# Comparing nanobody variants against a bacterial DUF2000 protein

Target, a bacterial DUF2000 domain-containing protein: MAGKLVIVVDEGLERGVAANVIGLLGISVGRHVEGIVGPDVVDASGISHRGMSTIGLPVLAADDEALNRLYQEASDHPGITVLDVTDAAVSSRDYDAYTQRLQDPERGWRPLGLALTGPRRQVDRLTGRLGLLR

Starting nanobody, numbered sequentially: QVQLQESGGGLVQPGGSLRLSCAASGFTLRWYYMSWVRQAPGEGREWVSSINPPGDKTWYADSVKGRFTIARDNVKNTLYLLMDSLKSDDTAVYYCAKRGSGRGYDGIWYWGQGTQVTVSS

Structure prediction before any mutation:
């Protein structure tokens, strides 16, 4: 299924937090985007390398409003798969804590990063105004 | 320069009704979950209600469920709280709130100056 995958992260995150968010999104993408991981590859020395993504994963940056806007617009788009990492995910020690934090309306939550995947034109239209993460 | 301006509070008798408004500026309301919180004298803040960005899902504290209605008008960039069957326990300063970015994992809360609701016999 030819398409595009883009990761978008909050431009204000410290390097380690951004790296963690991108890593968590990568896990979600690998699980929920069928066929994205390619086969193992044997190199010229005979060493086997486990499969990796078959398509590029550009990482873009957004300010808070752009990230929130993108979350809503992409979620409403029938051709786009949206995967997220929120502050509830990154601040929680285990999945129960994550669940309780995400479900707590008093504390709220916000997106820290998104992975968007779908037809190239549709993904480009949603993300074309964003620059790469520096 | 996120700004939130609450209005519509006042003095009301038990069983009465009020409509609170929250005018938002410096951001586009449409993209955010929004909340109402309240604070009675000498107490901590108590969450009252939240609404998702399109406005089709709402959440309420048990203490107000069935009596309060949260609503939004994304065209006017305004959040509302419709309060019916008011009780003395509802006396508080009411704030609208949004979560925004901060540093690290946590964001920060933005609040307005609040609007006073007083329910007295």
């Amino acid at each position: 299924m030819a398409g595009k995958l883009v990761i978008v992260v909050d431009e204000g995150l410290e390097r380690g937090v951004a790296a963690n968010v991108i890593g968590l999104l990568g896990i979600s993408v690998g699980r929920h985007v069928e066929g994205i991981v390619g086969p193992d590859v044997v190199d010229a020395s005979g060493i086997s390398h486990r499969g990796m993504s078959t398509i590029g994963l550009p990482v873009l940056a957004a300010d808070d409003e752009a990230l929130n806007r993108l979350y809503q617009e992409a979620s409403d788009h029938p051709g786009i798969t949206v995967l997220d990492v929120t502050d509830a995910a990154v601040s929680s020690r285990d999945y129960d804590a994550y669940t309780q934090r995400l479900q707590d309306p008093e504390r709220g939550w916000r997106p820290l990063g998104l992975a968007l995947t779908g037809p190239r034109r549709q993904v480009d239209r949603l993300t074309g105004r964003l620059g790469l993460l520096r | 320069q996120v700004q939130l301006q609450e209005s519509g509070g006042g003095l009301v008798q038990p069983g009465g009704s009020l409509r609170l408004s929250c005018a938002a500026s410096g951001f586009t309301l449409r993209w955010y979950y929004m909340s109402w919180v309240r604070q009675a004298p000498g107490e901590g803040r108590e969450w009252v209600s939240s609404i998702n960005p399109p406005g089709d899902k709402t959440w309420y504290a048990d203490s107000v469920k069935g009596r309060f209605t949260i609503a939004r008008d994304n065209v006017k960039n305004t959040l509302y709280l419709l309060m019916d069957s008011l009780k003395s326990d509802d006396t508080a300063v009411y704030y609208c709130a949004k979560r925004g970015s901060g540093r690290g994992y946590d964001g920060i809360w933005y609040w307005g100056q609040g609007t006073q609701v007083t329910v007295s016999s």

All structures and outcomes here were computed, so each verdict reflects a predicted interface rather than a laboratory measurement.

## Trial 1: G104F

Gly104, in the binder's CDR3, only brushed target Leu13, Val17 and Arg110. With phenylalanine there, the design ranked higher and became the parent. Phe104 rested against target Glu14 and made a backbone hydrogen bond to target Arg110, while binder Arg103 gained a backbone-to-backbone bond with Glu14. The ring probably helped seat the loop, although binder Arg99 now also lay against the like-charged Arg110.

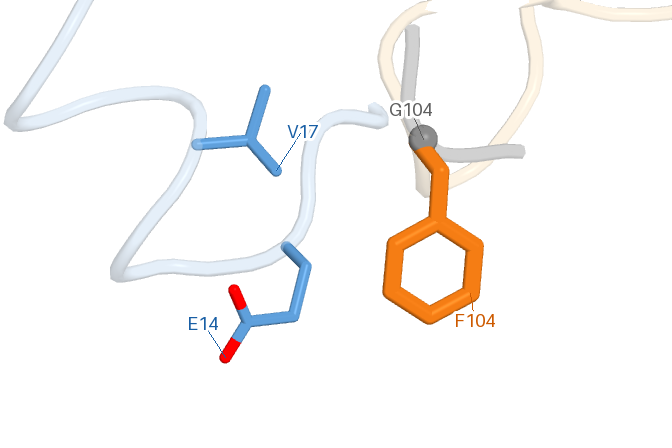
G104F beside target Glu14 and Val17, with the old residue gray, the new one orange and the target's residues blue. Dashes in these pictures mark polar contacts in a single prediction; the text counts only contacts that most of the models share.

## Trial 2: Y32R/W59Y

CDR1 Tyr32 hydrogen-bonded to target Asp64 and the Glu65 backbone, and lay against both residues and Asn68. CDR2 Trp59 touched target Pro105. Predicted binding was far weaker for the double mutant, which had no reliable pose. Arginine may have fitted the tyrosine's site poorly despite the nearby acids, but neither mutation was tested alone.

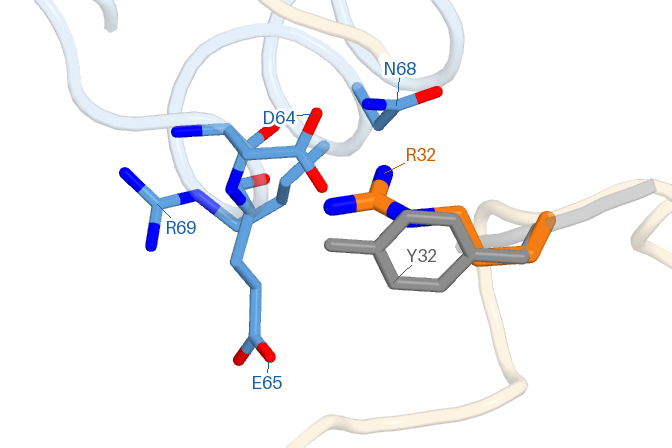
Y32R laid onto the parent's pose, near target Asp64, Glu65, Asn68 and Arg69.

## Trial 3: R103A

CDR3 Arg103 leaned on target Glu14, and their backbones shared a hydrogen bond. The alanine variant ranked far lower and could not be placed with confidence. Alanine can make the same backbone bond, so the loss suggests that arginine's length or positive charge mattered beside the glutamate.

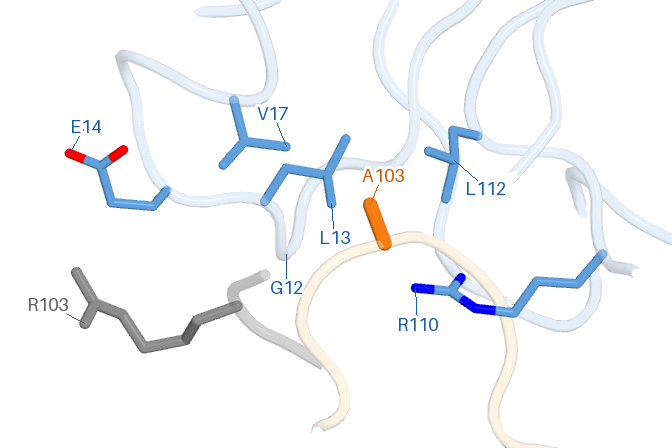
R103A laid onto the parent's pose, with target residues including Leu13, Glu14 and Arg110.

## Trial 4: W31Y

CDR1 Trp31 spread across a target helix, touching Glu65, Asn68, Arg69, Gln72 and Glu73. Tyrosine was predicted to impair binding severely, and no dependable pose emerged. In this parent, the broader indole ring may have been needed to steady the interface.

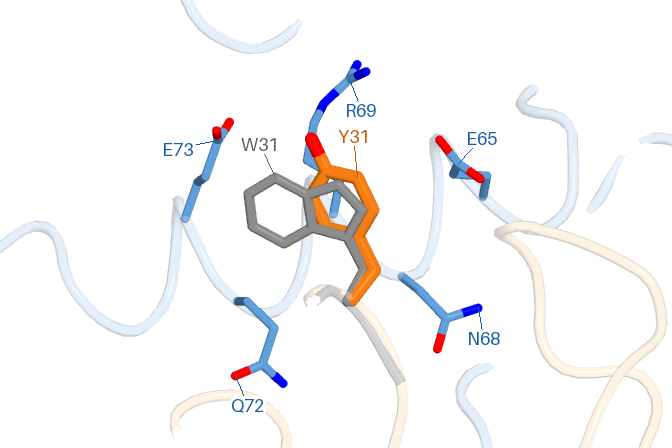
W31Y laid onto the parent's pose, against target Glu65, Asn68, Arg69, Gln72 and Glu73.

## Trial 5: R103H

Histidine next replaced binder Arg103, the residue lying against target Glu14. This variant fell far below the parent in rank, with its placement uncertain. Histidine is shorter and mostly uncharged at neutral pH, so a polar ring apparently could not stand in for arginine.

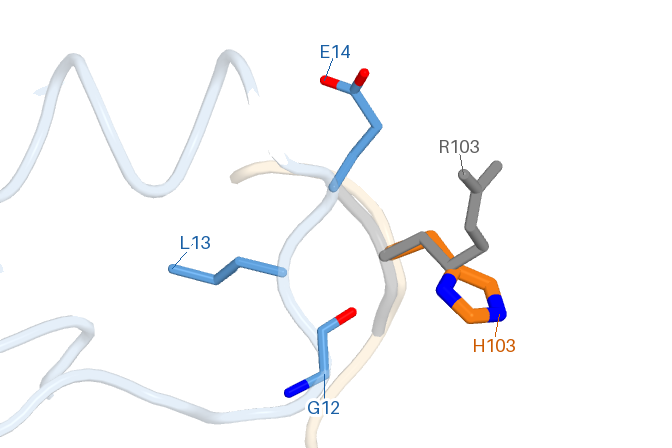
R103H near target Gly12, Leu13 and Glu14.

## Trial 6: R103G

This mutation removed the side chain of binder Arg103 from beside target Glu14 altogether. Predicted binding was much weaker, and the pose was unresolved. Added flexibility may have contributed, but the simplest reading is that all three replacements lacked arginine's reach and charge.

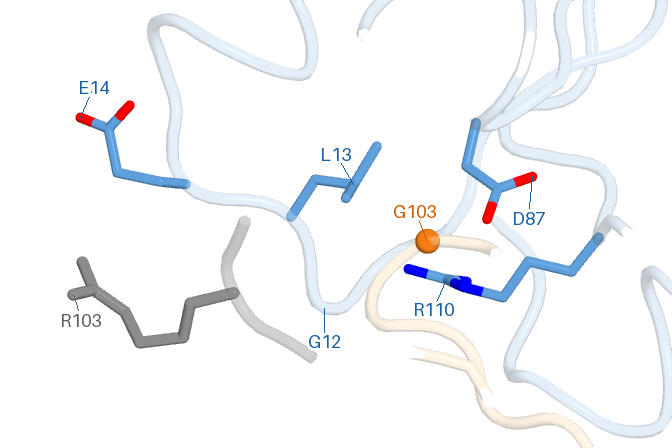
R103G laid onto the parent's pose, with target residues including Glu14, Asp87 and Arg110.

## Trial 7: W31Y/R99Y

Binder Trp31 covered the target helix from Glu65 to Glu73. CDR3 Arg99 formed a salt bridge with target Asp87 and a hydrogen bond to the Arg107 backbone, while touching Arg110 and sitting near Arg101. With tyrosine at both positions, the design ranked higher and became the parent.

Tyr99 hydrogen-bonded to target Asp87 and Arg101 and nestled against the target loop at Gly108, Trp109 and Arg110. Tyr31 touched target Asn68, Arg69 and Gln72 and hydrogen-bonded to Glu73. Elsewhere in the binder, Gly107 and Trp109 gained contacts, while Ser101 lost hydrogen bonds to target Asp10 and Asp64, and Tyr32 lost its bond to the Glu65 backbone.

Since W31Y alone had ranked far lower, R99Y evidently made the difference, perhaps by relieving repulsion between arginines while still engaging Asp87. Whether Tyr31 now helped or was merely tolerated remained unknown.

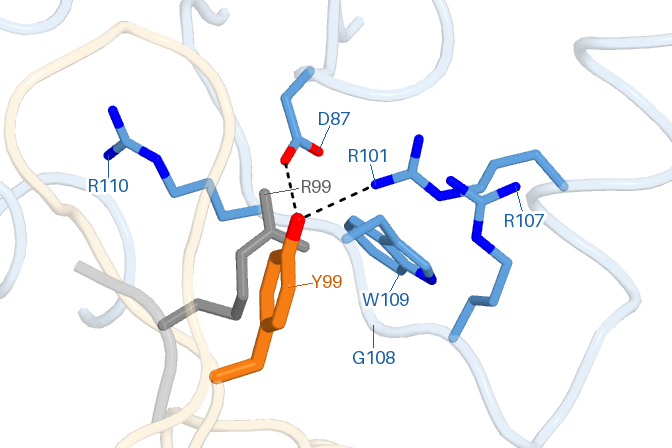
R99Y among target Asp87, Arg101, Arg107, Gly108, Trp109 and Arg110.

## Trial 8: T28N/Y32Q

In CDR1, Thr28 hydrogen-bonded to target Glu65 through both backbone and side chain. Tyr32 bonded to target Asp64 and Glu65 and touched Asn68. The pair of mutations ranked far lower and left no trustworthy pose. Amides can form hydrogen bonds but may have lacked the geometry or ring surface needed here; either mutation could have been responsible.

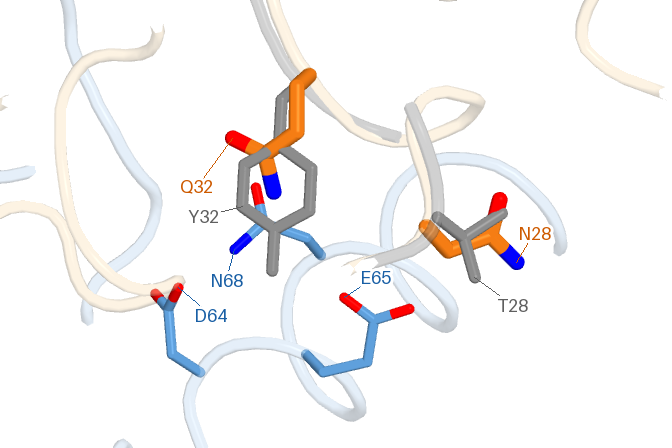
T28N/Y32Q laid onto the parent's pose, near target Asp64, Glu65 and Asn68.

## Trial 9: Y32S/G107W

Binder Tyr32 engaged target Asp64, Glu65 and Asn68, while the backbone of CDR3 Gly107 hydrogen-bonded to target Asp87. Changing both weakened predicted binding sharply, and the complex could not be modelled reliably. Losing the tyrosine ring, crowding Asp87 with tryptophan, or both could explain this.

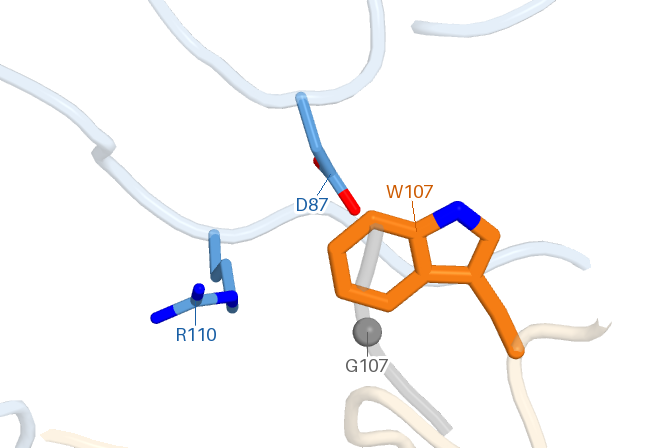
G107W laid onto the parent's pose, beside target Asp87 and Arg110.

## Trial 10: W109T

The binder's Trp109, in CDR3, lay against target loop residues Arg107 and Gly108. Threonine ranked far lower, with no convincing placement. Its small, branched side chain probably could not cover the loop as a flat indole did.

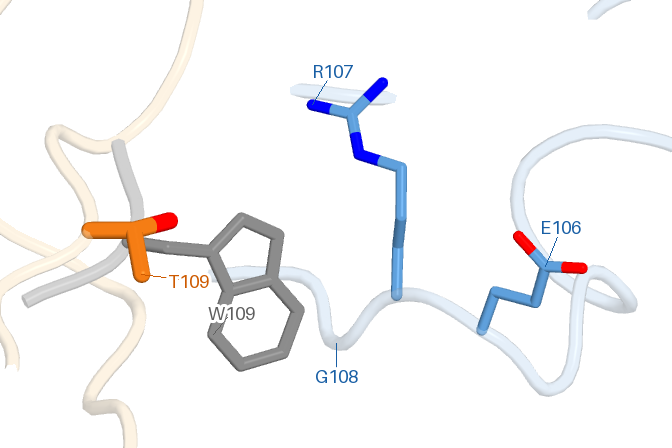
Binder W109T near target Glu106, Arg107 and Gly108.

## Trial 11: P53G

CDR2 Pro53 rested on Gln72 of the target helix. Glycine was predicted to improve binding, and this variant became the parent. Gly53 hardly reached Gln72, but the backbone of binder Arg30 gained a hydrogen bond to it. Removing the rigid proline ring may have let neighboring CDR1 settle against the helix.

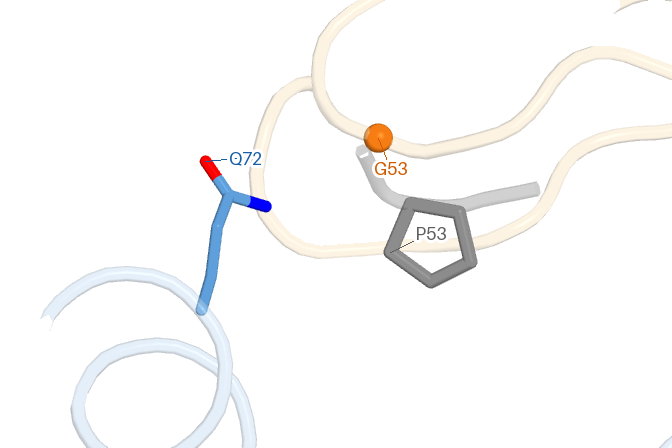
P53G beside target Gln72.

## Trial 12: S101W

CDR3 Ser101 sat against target Asp64 and Arg110. With tryptophan in its place, predicted binding was far weaker and the pose uncertain. The space between those residues was probably too tight for so large a ring.

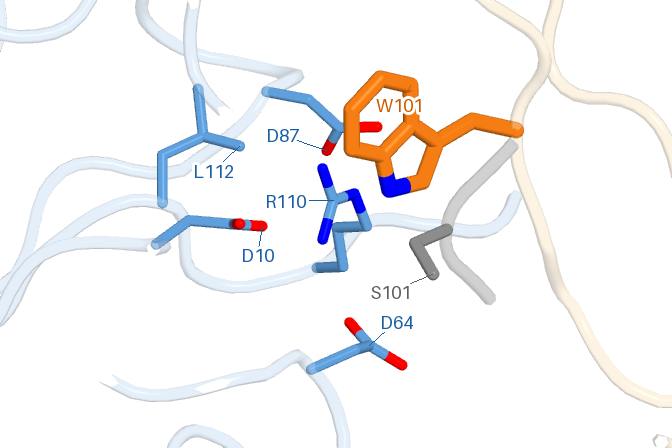
S101W laid onto the parent's pose, with target residues including Asp10, Asp64 and Arg110.

## Trial 13: R30N

CDR1 Arg30 used its backbone to hydrogen-bond to target Gln72. The asparagine variant ranked about level with the parent and was not carried forward. Asn30 kept the same bond, which likely explains why the side chain made little difference.

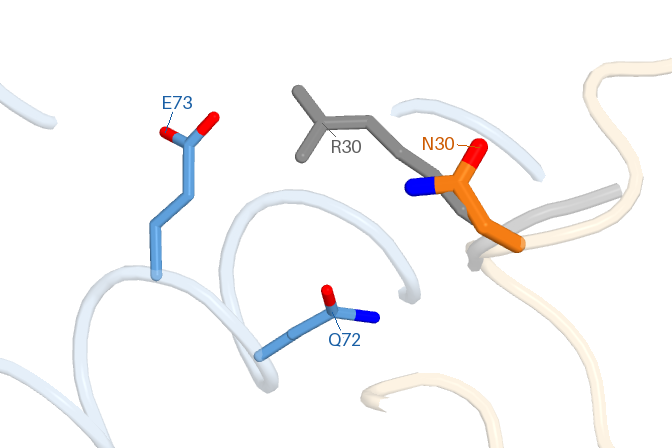
R30N near target Gln72 and Glu73.

## Trial 14: W109F

Phenylalanine replaced binder Trp109, which had covered target Arg107 and Gly108. The mutation was predicted to impair binding greatly. Phe109 only grazed target Glu106 and Gly108, and the pose shifted, parting binder Tyr31, Tyr33 and Ser101 from target Asn68, Pro105 and Asp64, respectively. Together with W109T, this suggested that the site needed tryptophan's full surface.

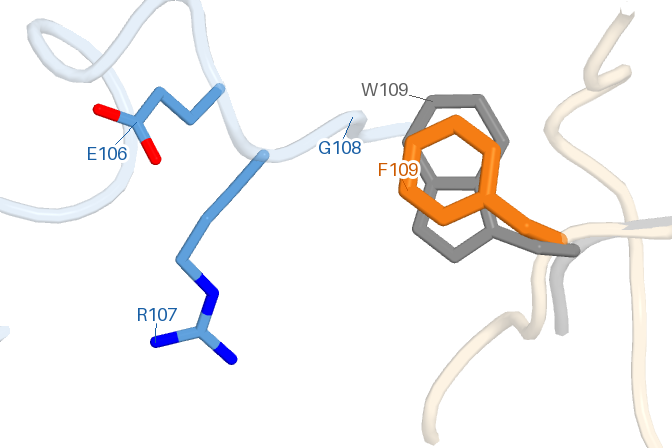
Binder W109F near target Glu106, Arg107 and Gly108.

## Trial 15: Y31M

In the current parent, binder Tyr31 lay along target Glu65, Asn68 and Arg69. Methionine ranked far lower. Met31 found no lasting contact, and the nanobody moved: its Tyr32 lost hold of target Asp64 and Asn68, and its Tyr33 left target Pro105. A flexible chain apparently braced the helix less well than a flat ring.

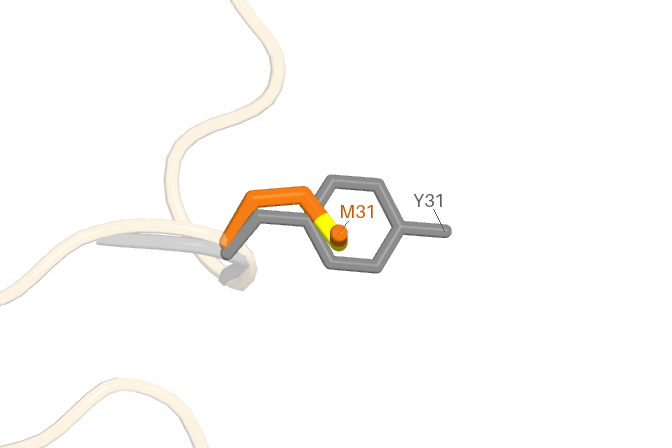
Y31M with the parent laid onto the new pose, where no target residue is near enough to be drawn.

## The final design and what the predictions favor

The best design, from trial 11, carried W31Y/P53G/R99Y/G104F. It ranked far above the start, and its interface was predicted with confidence.

Final sequence: QVQLQESGGGLVQPGGSLRLSCAASGFTLRYYYMSWVRQAPGEGREWVSSINGPGDKTWYADSVKGRFTIARDNVKNTLYLLMDSLKSDDTAVYYCAKYGSGRFYDGIWYWGQGTQVTVSS

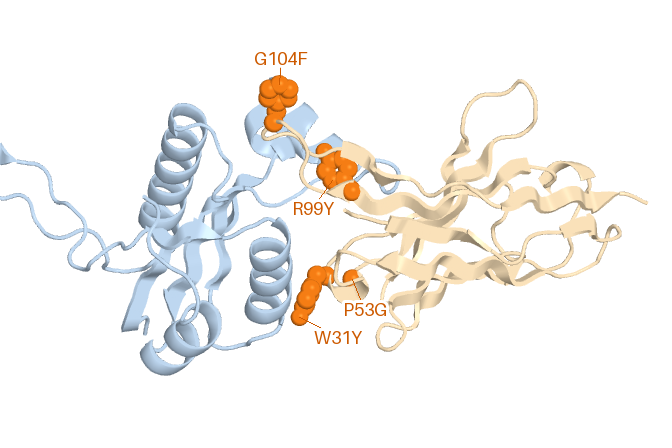
The final complex, with the target pale blue, the binder pale orange and side chains that differ from the start as orange spheres.

Along the target helix from Asp64 to Glu73, the predictions favored aromatic rings at binder positions 31 and 32, with hydrogen bonds from Thr28, Tyr32 and the backbone of residue 30. The case for Thr28 and Tyr32 was less direct, because they changed only in double mutants. Nearby, glycine was preferred to proline at 53.

Around target Asp87, Arg101 and the Pro105 to Arg110 loop, they favored a neutral, hydrogen-bonding tyrosine at binder position 99 and tryptophan at 109. Binder Tyr33, Trp47 and Trp59 gathered around target Pro105, while binder Tyr105 covered hydrophobic target Val17, Val90 and Leu112. Binder Arg103 and Phe104 were also preferred, though neither kept a clear contact in the final model to explain it.

The changes to avoid, by these predictions, were shortening binder Arg103 or Trp109, giving up the ring at 31, and putting a bulky residue at 101 or possibly 107.